The target is a DUF1934 domain-containing protein from an Oscillospiraceae bacterium.

Target sequence: MKDNAIISLKTLQNIEGESEVNEIELKTKGTFAQKNGKFYIIYEESELTGFEDTTTTIKVTDDMVSMTRSGKFNSRMVFKCGQKRLCSYETPYGVIPVAVNPTRLESKLSEDGGQVNIEYTLDIDNSEYLRNRLNLTVEKTVG

Starting nanobody, numbered sequentially along the chain: DVQLVESGGGLVQPGGSLRLSCAASESLLFSGEMAWYRQGPGEQRELVAVIFIFGITRYADSVKGRFTISRDNAKNMVYLLMSNLRPEDTAVYYCNRDRNSPWGQGTQVTVSS

The two are predicted to dock like this:
């Protein structure tokens, strides 16, 4: 499939007891598709994104978002409110065990693109607790 | 290539704190990974901290609970907040966005009484 969209991911992160806010962004070209009432976002990772030779597929339904990496680095992160889920997050620096607990998930996607907003907490290796807000934006390009 | 310049090192006493800075010459918008490394005398460079797009972090075991990586895209800055410093934290500290990019000069941290 050819790239037909610009994909933007922005994470705002607060660490409890800290006044500083982390802001992490990724903007890339990718493919946006709708199939059987579900949305799929597919893009290639790189060394710059930290995951060379890896394809990321984001699947969005009414109540769930999953983010699957396949290739050199493999992982699956699932966001469904009311469910705390474990992820073995594979990275160039080893596998990081992460518990993901989404507290809000809002999808405003249509066949023309749109936005997804997820509020979630992370428990990383039982040693770090982080509060996050992820905004995913899909802007279809003229095709 | 984006050029990264480390600063904020210095001489501190054990138990002290420092904030290291990494200034980027261009926007970090396309860098989904940012990391800090350190290299002590005669040692290999080791990962200290890394942060990924979904807010997942990894720290070397020796610094967990004492160091915090952060990133401010509006200022094109990456930081390493270091607290409760120990003599074994003495090293030259480097930031990097791509494991294959050239390393900068780094910033020296010396923890000594």
């Amino acid at each position: 499939m050819k790239d037909n969209a610009i994909i933007s991911l922005k994470t705002l992160q607060n660490i409890e007891g800290e006044s500083e806010v982390n802001e992490i962004e990724l903007k890339t070209k990718g493919t946006f598709a709708q199939k059987n009432g579900k949305f799929y976002i597919i893009y290639e990772e790189s060394e710059l994104t930290g995951f060379e030779d890896t394809t990321t597929t984001i699947k969005v339904t009414d109540d769930m978002v999953s983010m699957t990496r396949s290739g050199k680095f493999n992982s699956r992160m699932v966001f469904k409110c009311g469910q705390k889920r474990l992820c073995s997050y594979e990275t160039p620096y080893g596998v990081i065990p992460v518990a993901v607990n989404p507290t809000r998930l809002e999808s405003k996607l249509s066949e023309d693109g749109g936005q997804v907003n997820i509020e979630y907490t992370l428990d990383i290796d039982n040693s770090e607790y982080l509060r996050n807000r992820l905004n995913l934006t899909v802007e279809k390009t003229v095709g | 290539d984006v050029q990264l310049v480390e600063s904020g090192g210095g001489l501190v006493q054990p138990g002290g704190s420092l904030r290291l800075s990494c200034a980027a010459s261009e926007s970090l918008l396309f860098s989904g990974e940012m990391a800090w490394y350190r290299q002590g005398p005669g040692e290999q460079r080791e990962l200290v901290a890394v942060i990924f797009i979904f807010g997942i972090t990894r720290y070397a075991d020796s610094v967990k609970g004492r160091f915090t990586i952060s990133r401010d895209n509006a200022k094109n800055m990456v930081y390493l907040l270091m607290s409760n410093l120990r003599p074994e934290d003495t090293a030259v500290y480097y930031c990097n966005r791509d494991r294959n990019s050239p390393w900068g000069q780094g910033t020296q941290v010396t923890v000594s009484s």

All structures and binding outcomes here were computed, and none was measured by experiment.

In the first trial, Phe30→Leu in CDR1 and Arg99→Ser in CDR3 were predicted to reduce binding sharply relative to the starting design. Phe30 had rested on target Lys27, while Arg99 had formed a salt bridge with target Glu52 and lain against Pro92 and Tyr93. Serine could supply neither that charge nor that reach, but the variant had no reliable placement to show what was lost.

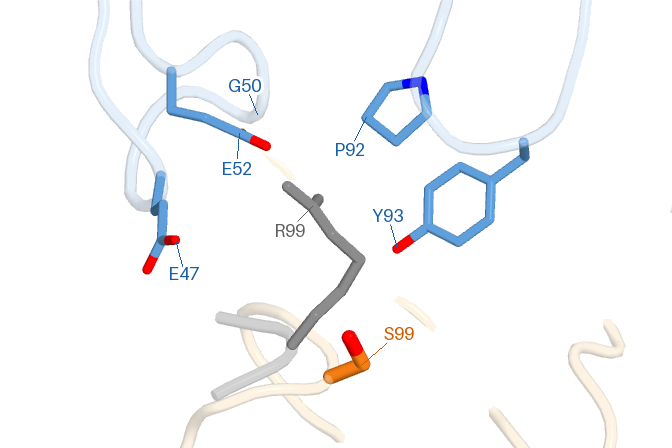
Arg99→Ser laid onto the earlier pose near target Glu52, Pro92 and Tyr93, with the old side chain gray, the new one orange and target residues blue. Each close-up shows one of several predicted models, with close polar atoms joined by dashes; only those that persist from model to model count as bonds in the text.

After Phe52→Tyr in CDR2 and Asp98→Arg in CDR3, the modelled interface was plausibly far less stable. Phe52 had nestled among target Phe51, Tyr89, Thr91 and Tyr93, where an added hydroxyl might be hard to accommodate. Asp98 had sat near the like-charged target Glu47, so reversing its charge looked favorable on paper, yet the pair produced no trustworthy complex.

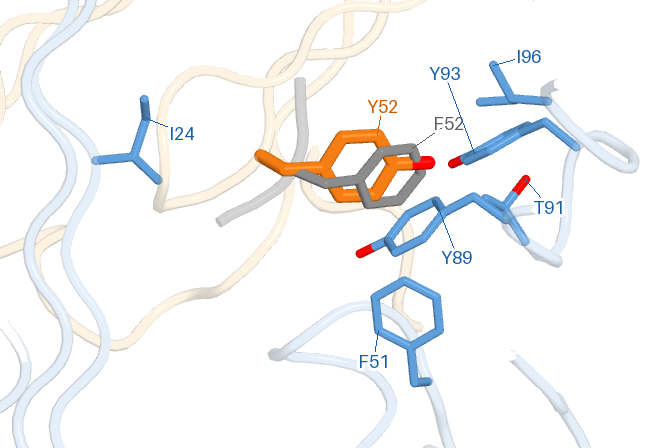
Phe52→Tyr laid onto the earlier pose among target Phe51, Tyr89 and Tyr93.

The variant with Ser31→Lys in CDR1 and Arg97→Ala in CDR3 looked, by prediction, like a much worse binder than the current lead, still the starting design. Ser31 had only grazed target Glu25 and Leu48, and Arg97 had leaned on Leu48. Alanine offered little to cover that leucine, though the docking was too uncertain to implicate either mutation.

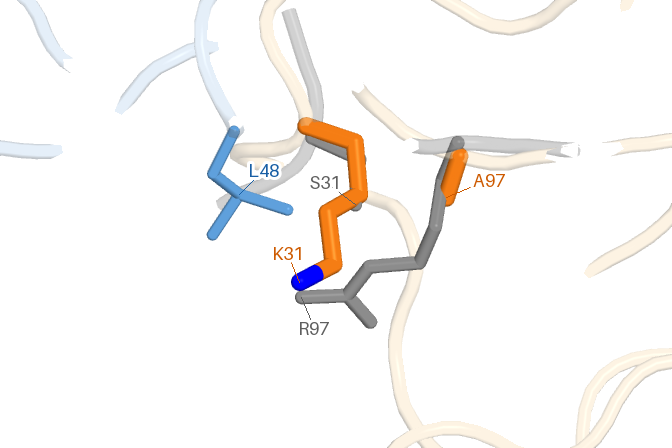
Ser31→Lys and Arg97→Ala laid onto the earlier pose beside target Leu48.

For binding to the target, Ile51→Met with Phe52→Val, both in CDR2, was computed to be strongly detrimental. Ile51 had touched target Asn22 and Ile24. No dependable pose emerged, but valine would probably fill much less of the aromatic cluster that had surrounded Phe52.

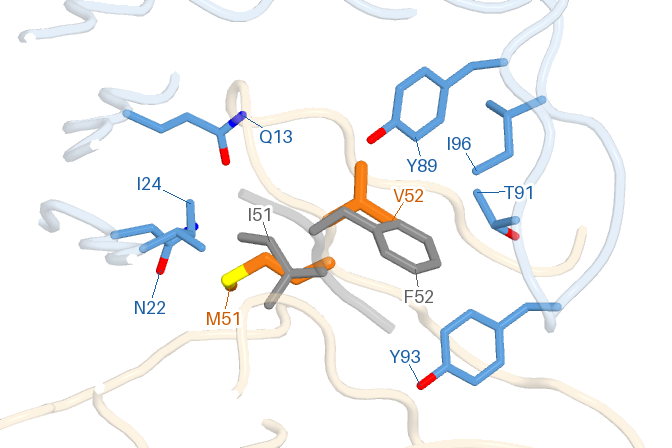
Ile51→Met and Phe52→Val near target Asn22, Ile24, Tyr89 and Tyr93.

The next trial introduced Ser31→Trp and Arg99→Ile. The predicted outcome was a steep decline, with no convincing bound arrangement. Tryptophan added considerable bulk where serine had just brushed the target, and isoleucine could not keep the salt bridge to target Glu52. Either might have been responsible.

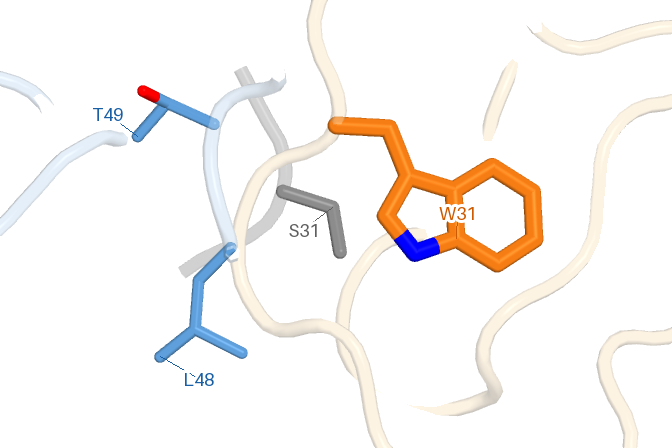
Ser31→Trp beside target Leu48 and Thr49.

In this binder, Arg97→Ile and Asp98→Ser were predicted to boost binding. Ile97 touched target Leu48 more lightly than arginine had, but Ser98 now settled against that leucine, and the repulsion between Asp98 and target Glu47 was gone. A small neutral residue plausibly suited this acidic spot, although the two mutations were not separated. Elsewhere, binder Asn73 gained a hydrogen bond to target Glu23, and binder Ile51 lost touch with target Asn22. This variant became the current lead.

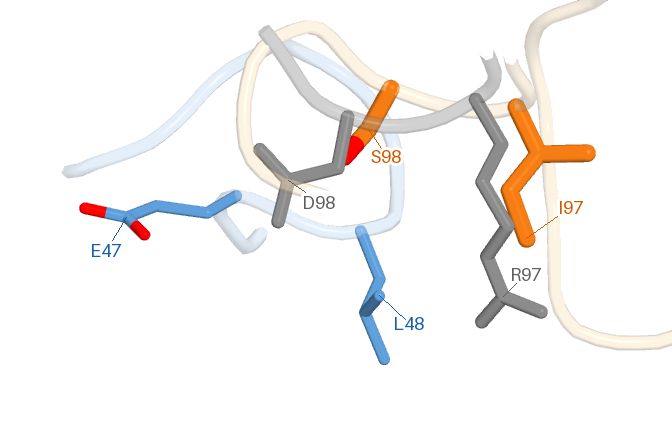
Arg97→Ile and Asp98→Ser beside target Glu47 and Leu48.

With Ala35→Ser in CDR1 and Phe54→Trp in CDR2, the computed interface was plausibly more stable. Position 35 made no lasting target contact before or after. Trp54 kept phenylalanine's contacts with target Met67, Met77 and Leu134 and its backbone hydrogen bond to Tyr120, and also reached Ile58 and Phe79. The larger ring probably filled this hydrophobic pocket more completely, though an indirect contribution from Ser35 could not be excluded. Binder Arg99 slipped off target Tyr93. Both mutations were carried forward, joining Ile97 and Ser98 in the current lead.

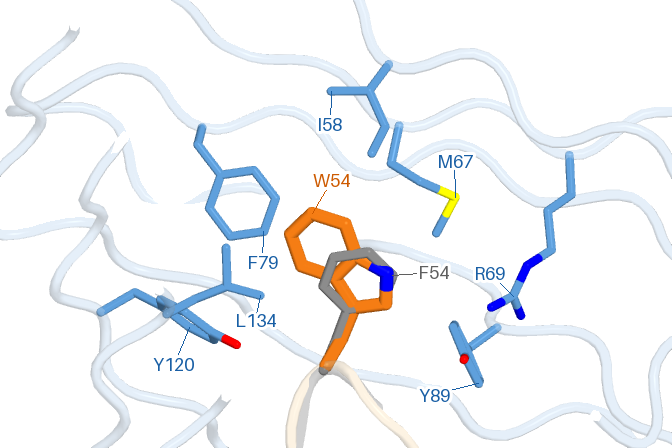
Phe54→Trp among target Ile58, Met67, Phe79, Tyr120 and Leu134.

The variant carrying Ile56→Thr in CDR2 and Asn100→Arg in CDR3 was expected to bind far worse than the current lead and could not be placed with confidence. Ile56 had fitted against target Met77, Tyr89, Ile96 and Val98, a largely nonpolar surface likely to suit threonine poorly. Asn100 had lain against target Glu47, and offering that acid a positive partner did not rescue the pair.

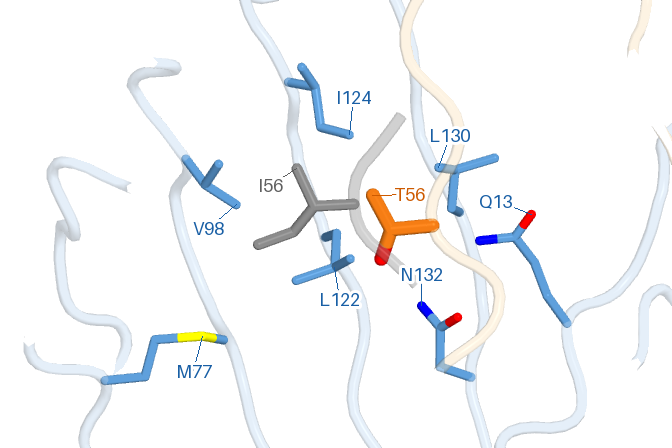
Ile56→Thr laid onto the earlier pose near target Met77, Val98 and Leu122.

Ile53→Tyr and Tyr59→Phe, both in CDR2, were predicted to be highly detrimental to binding. Phe59 stayed against target Glu128, as tyrosine had. Ile53 had packed with target Leu9, Ile24, Glu25 and Leu26. Tyr53 kept only Leu26 of these, along with the backbone hydrogen bond to Thr11, and instead touched Glu45 and Phe51 and hydrogen-bonded to Tyr43, Glu45 and Arg69. Binder Trp54 traded target Met77 for Leu9, and the backbone bond from binder Gly32 moved from target Glu25 to Leu48. The new polar bonds apparently did not repay the disturbed packing.

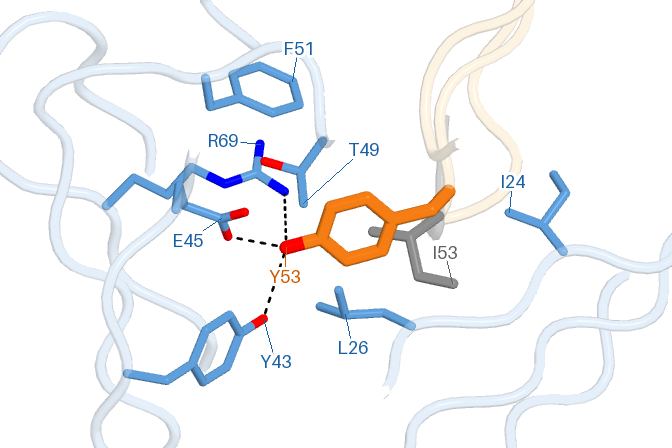
Ile53→Tyr among target Leu26, Tyr43, Glu45, Phe51 and Arg69.

Trp54→Lys and Ile56→His were then applied to the current lead. The computed result was a large decline in binding, with no credible pose. Both original side chains had occupied hydrophobic surroundings that shared target Met77. Burying a charged lysine and a polar histidine there would probably cost their hydration with little in return.

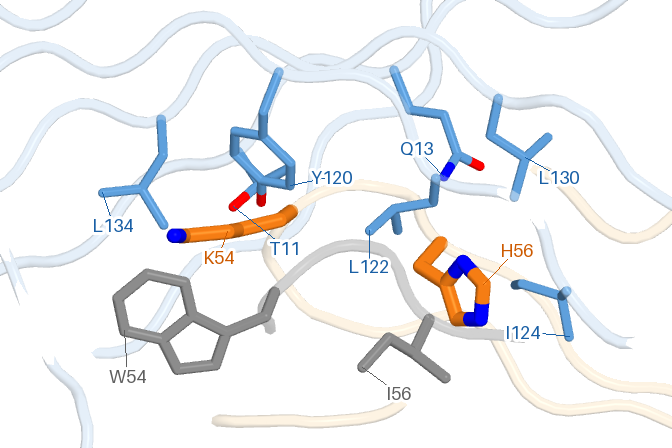
Trp54→Lys and Ile56→His laid onto the earlier pose near target Tyr120, Leu122 and Leu134.

Ile56→Gly and Arg58→Lys in CDR2 were modelled as greatly reducing binding, and the binder found no settled position. Both original residues had contacted target Ile96. Lysine preserved the charge at 58, whereas glycine removed the whole side chain at 56, making lost hydrophobic packing the likelier, though unproven, explanation.

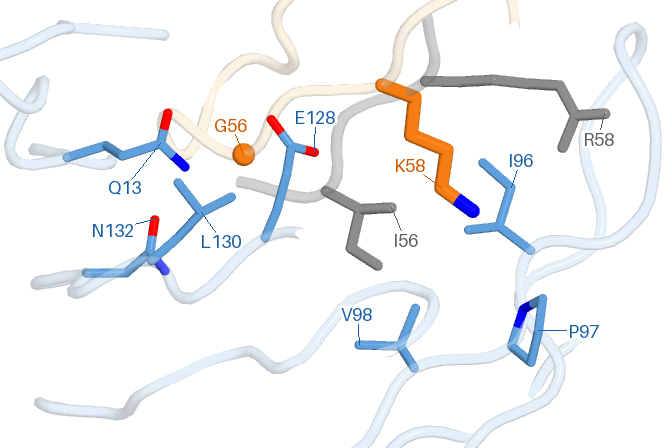
Ile56→Gly and Arg58→Lys laid onto the earlier pose near target Ile96, Val98 and Glu128.

Following Phe52→Met and Thr57→Lys in CDR2, the predicted interface was plausibly much less stable, and the pose shifted. Met52 kept target Thr91 and picked up Ile96 but lost all three aromatic neighbors, Phe51, Tyr89 and Tyr93. Lys57 merely skimmed target Glu18 and Glu128, whereas threonine had hydrogen-bonded to Glu128. Binder Tyr37, in the framework, also lost its hold on target Tyr93. A flexible chain seemed a poor substitute for the ring, and nearby acids did not guarantee lysine a salt bridge.

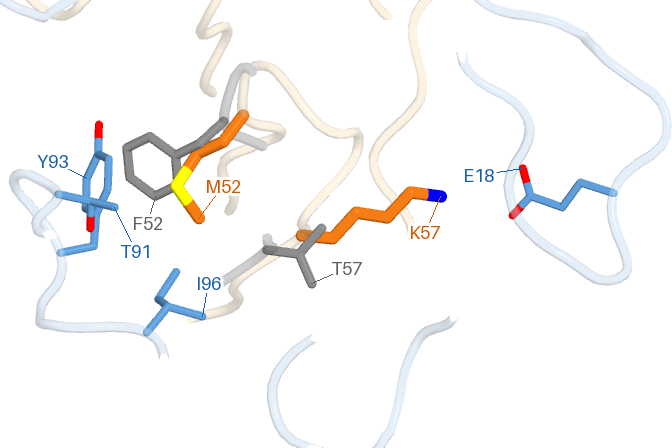
Phe52→Met and Thr57→Lys near target Glu18, Thr91, Tyr93 and Ile96, with the old binder laid onto the new pose.

The Phe30→Trp, Ser98→Glu variant looked in the calculations like a far poorer binder than the current lead, and its placement was unresolved. In the lead, Phe30 lay against target Glu25 and Lys27 and paired its backbone with that of Lys27, while Ser98 hydrogen-bonded to the backbone of target Glu47. Glutamate presumably restored the earlier repulsion there, and tryptophan may have been too bulky at 30.

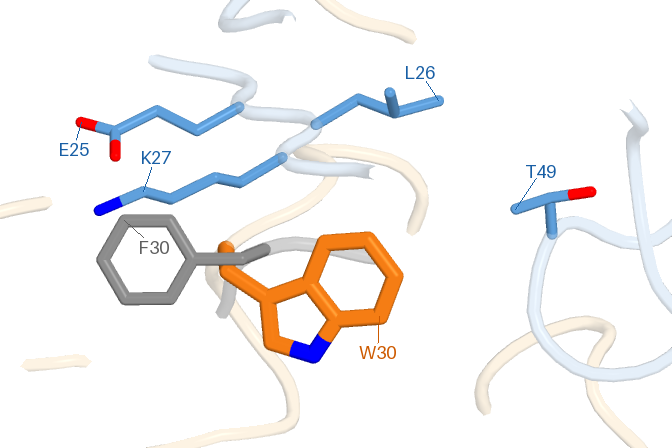
Phe30→Trp laid onto the earlier pose near target Glu25 and Lys27.

For binding, Phe52→Tyr combined with Ile56→Phe was predicted to be severely detrimental. Tyr52 retained all four target partners of phenylalanine. Phe56 kept target Met77, Tyr89 and Val98 and exchanged Ile96 for Leu122. These modest contact changes did not explain so large a loss. Crowding or a buried hydroxyl was possible, and both variants containing Tyr52 had fared badly.

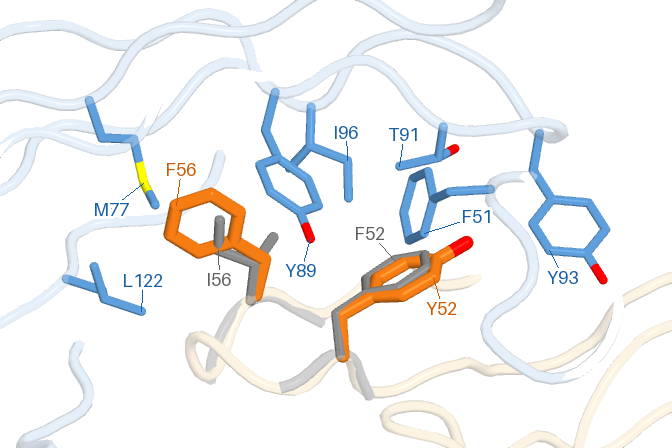
Phe52→Tyr and Ile56→Phe among target Phe51, Met77, Tyr89, Tyr93 and Leu122.

CDR1 next received Phe30→Val and Gly32→Tyr. The modelled outcome was a marked drop in binding. Val30 barely reached target Glu25 and lost both the packing and the backbone bond with Lys27. Tyr32 leaned on target Leu48 but gave up glycine's backbone bond to Glu25. The loop thus lost its pairing with a target strand, which a new hydrogen bond from binder Asn100 to target Glu47 apparently could not offset.

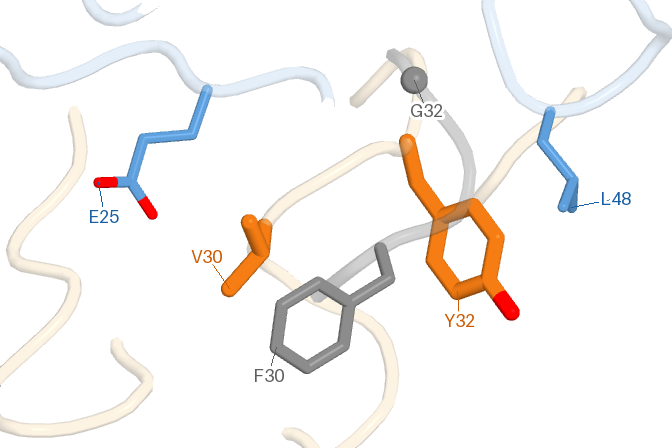
Phe30→Val and Gly32→Tyr near target Glu25 and Leu48, with the old binder laid onto the new pose.

In the current lead, Phe30→Met and Ser31→Thr were computed to reduce binding. Met30 still rested on target Lys27 but lost the backbone bond to it and the contact with Glu25. Thr31, like serine, only brushed the target around Glu25, Leu26 and Leu48. Binder Tyr37 stopped packing against target Tyr93, while binder Arg99 resumed doing so. The decline was milder than in the preceding trial, perhaps because more of the CDR1 contact survived.

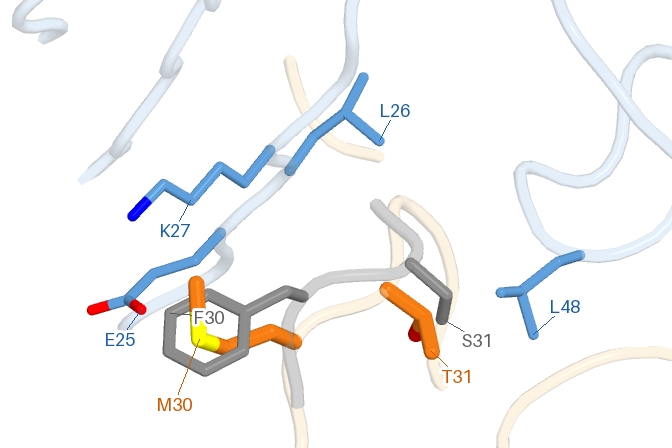
Phe30→Met and Ser31→Thr near target Glu25, Leu26, Lys27 and Leu48.

After Ile56→Gly and Arg99→Pro, the modelled interface was plausibly far less stable, with no well-defined pose. Glycine again stripped away the side chain that had met target Met77, Tyr89, Ile96 and Val98. Arg99 had bonded to target Glu52 and the backbone of Gly50, despite lying near the like-charged Lys72. Proline could replace neither interaction and might also have distorted CDR3.

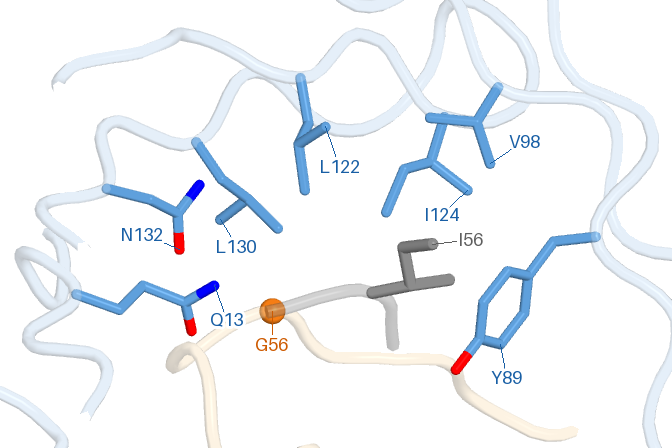
Ile56→Gly laid onto the earlier pose near target Tyr89, Val98 and Leu122.

The best design overall combined Ala35→Ser, Phe54→Trp, Arg97→Ile and Asp98→Ser. It had a confidently modelled interface and was predicted to bind far better than the starting nanobody.

Final sequence: DVQLVESGGGLVQPGGSLRLSCAASESLLFSGEMSWYRQGPGEQRELVAVIFIWGITRYADSVKGRFTISRDNAKNMVYLLMSNLRPEDTAVYYCNISRNSPWGQGTQVTVSS

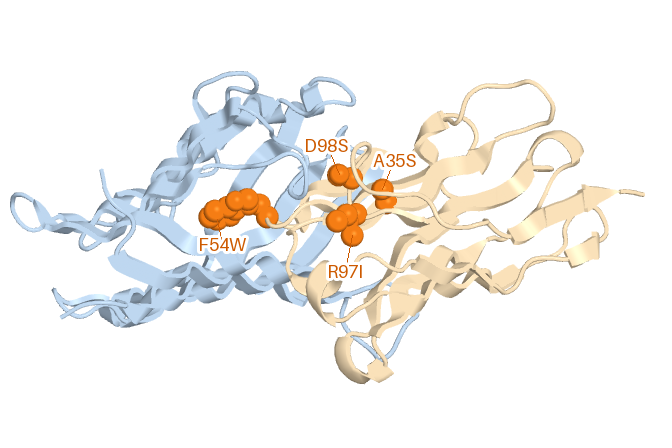
The final complex, with the target pale blue, the binder pale orange and the side chains that differ from the start as orange spheres.

The predictions favored a binder whose CDR2 supplied closely fitted hydrophobic side chains, although mutations always came in pairs and each positional preference remains an inference. They favored phenylalanine at 52 among target Phe51, Tyr89 and Tyr93, isoleucine at 53 against Leu9, Ile24 and Leu26, tryptophan at 54 in the pocket formed by Ile58, Met67, Met77, Phe79 and Leu134, and isoleucine at 56 against Met77, Tyr89, Ile96 and Val98. Around this core, they favored binder Phe30 and Gly32 pairing their backbones with target Lys27 and Glu25, binder Tyr37 holding target Tyr93, and binder Thr57 bonding to target Glu128. In CDR3, they favored isoleucine at 97 on target Leu48, a small neutral residue at 98 beside Glu47, and arginine at 99 reaching Glu52.

The predictions disfavored polar or charged residues at binder positions 54 and 56, loss of the ring at 30 or 52, an acid at 98, and loss of arginine at 99. Extra bulk accompanied a predicted gain only at 54, while larger rings at 30, 52, 53 and 56 all appeared in variants expected to bind much worse.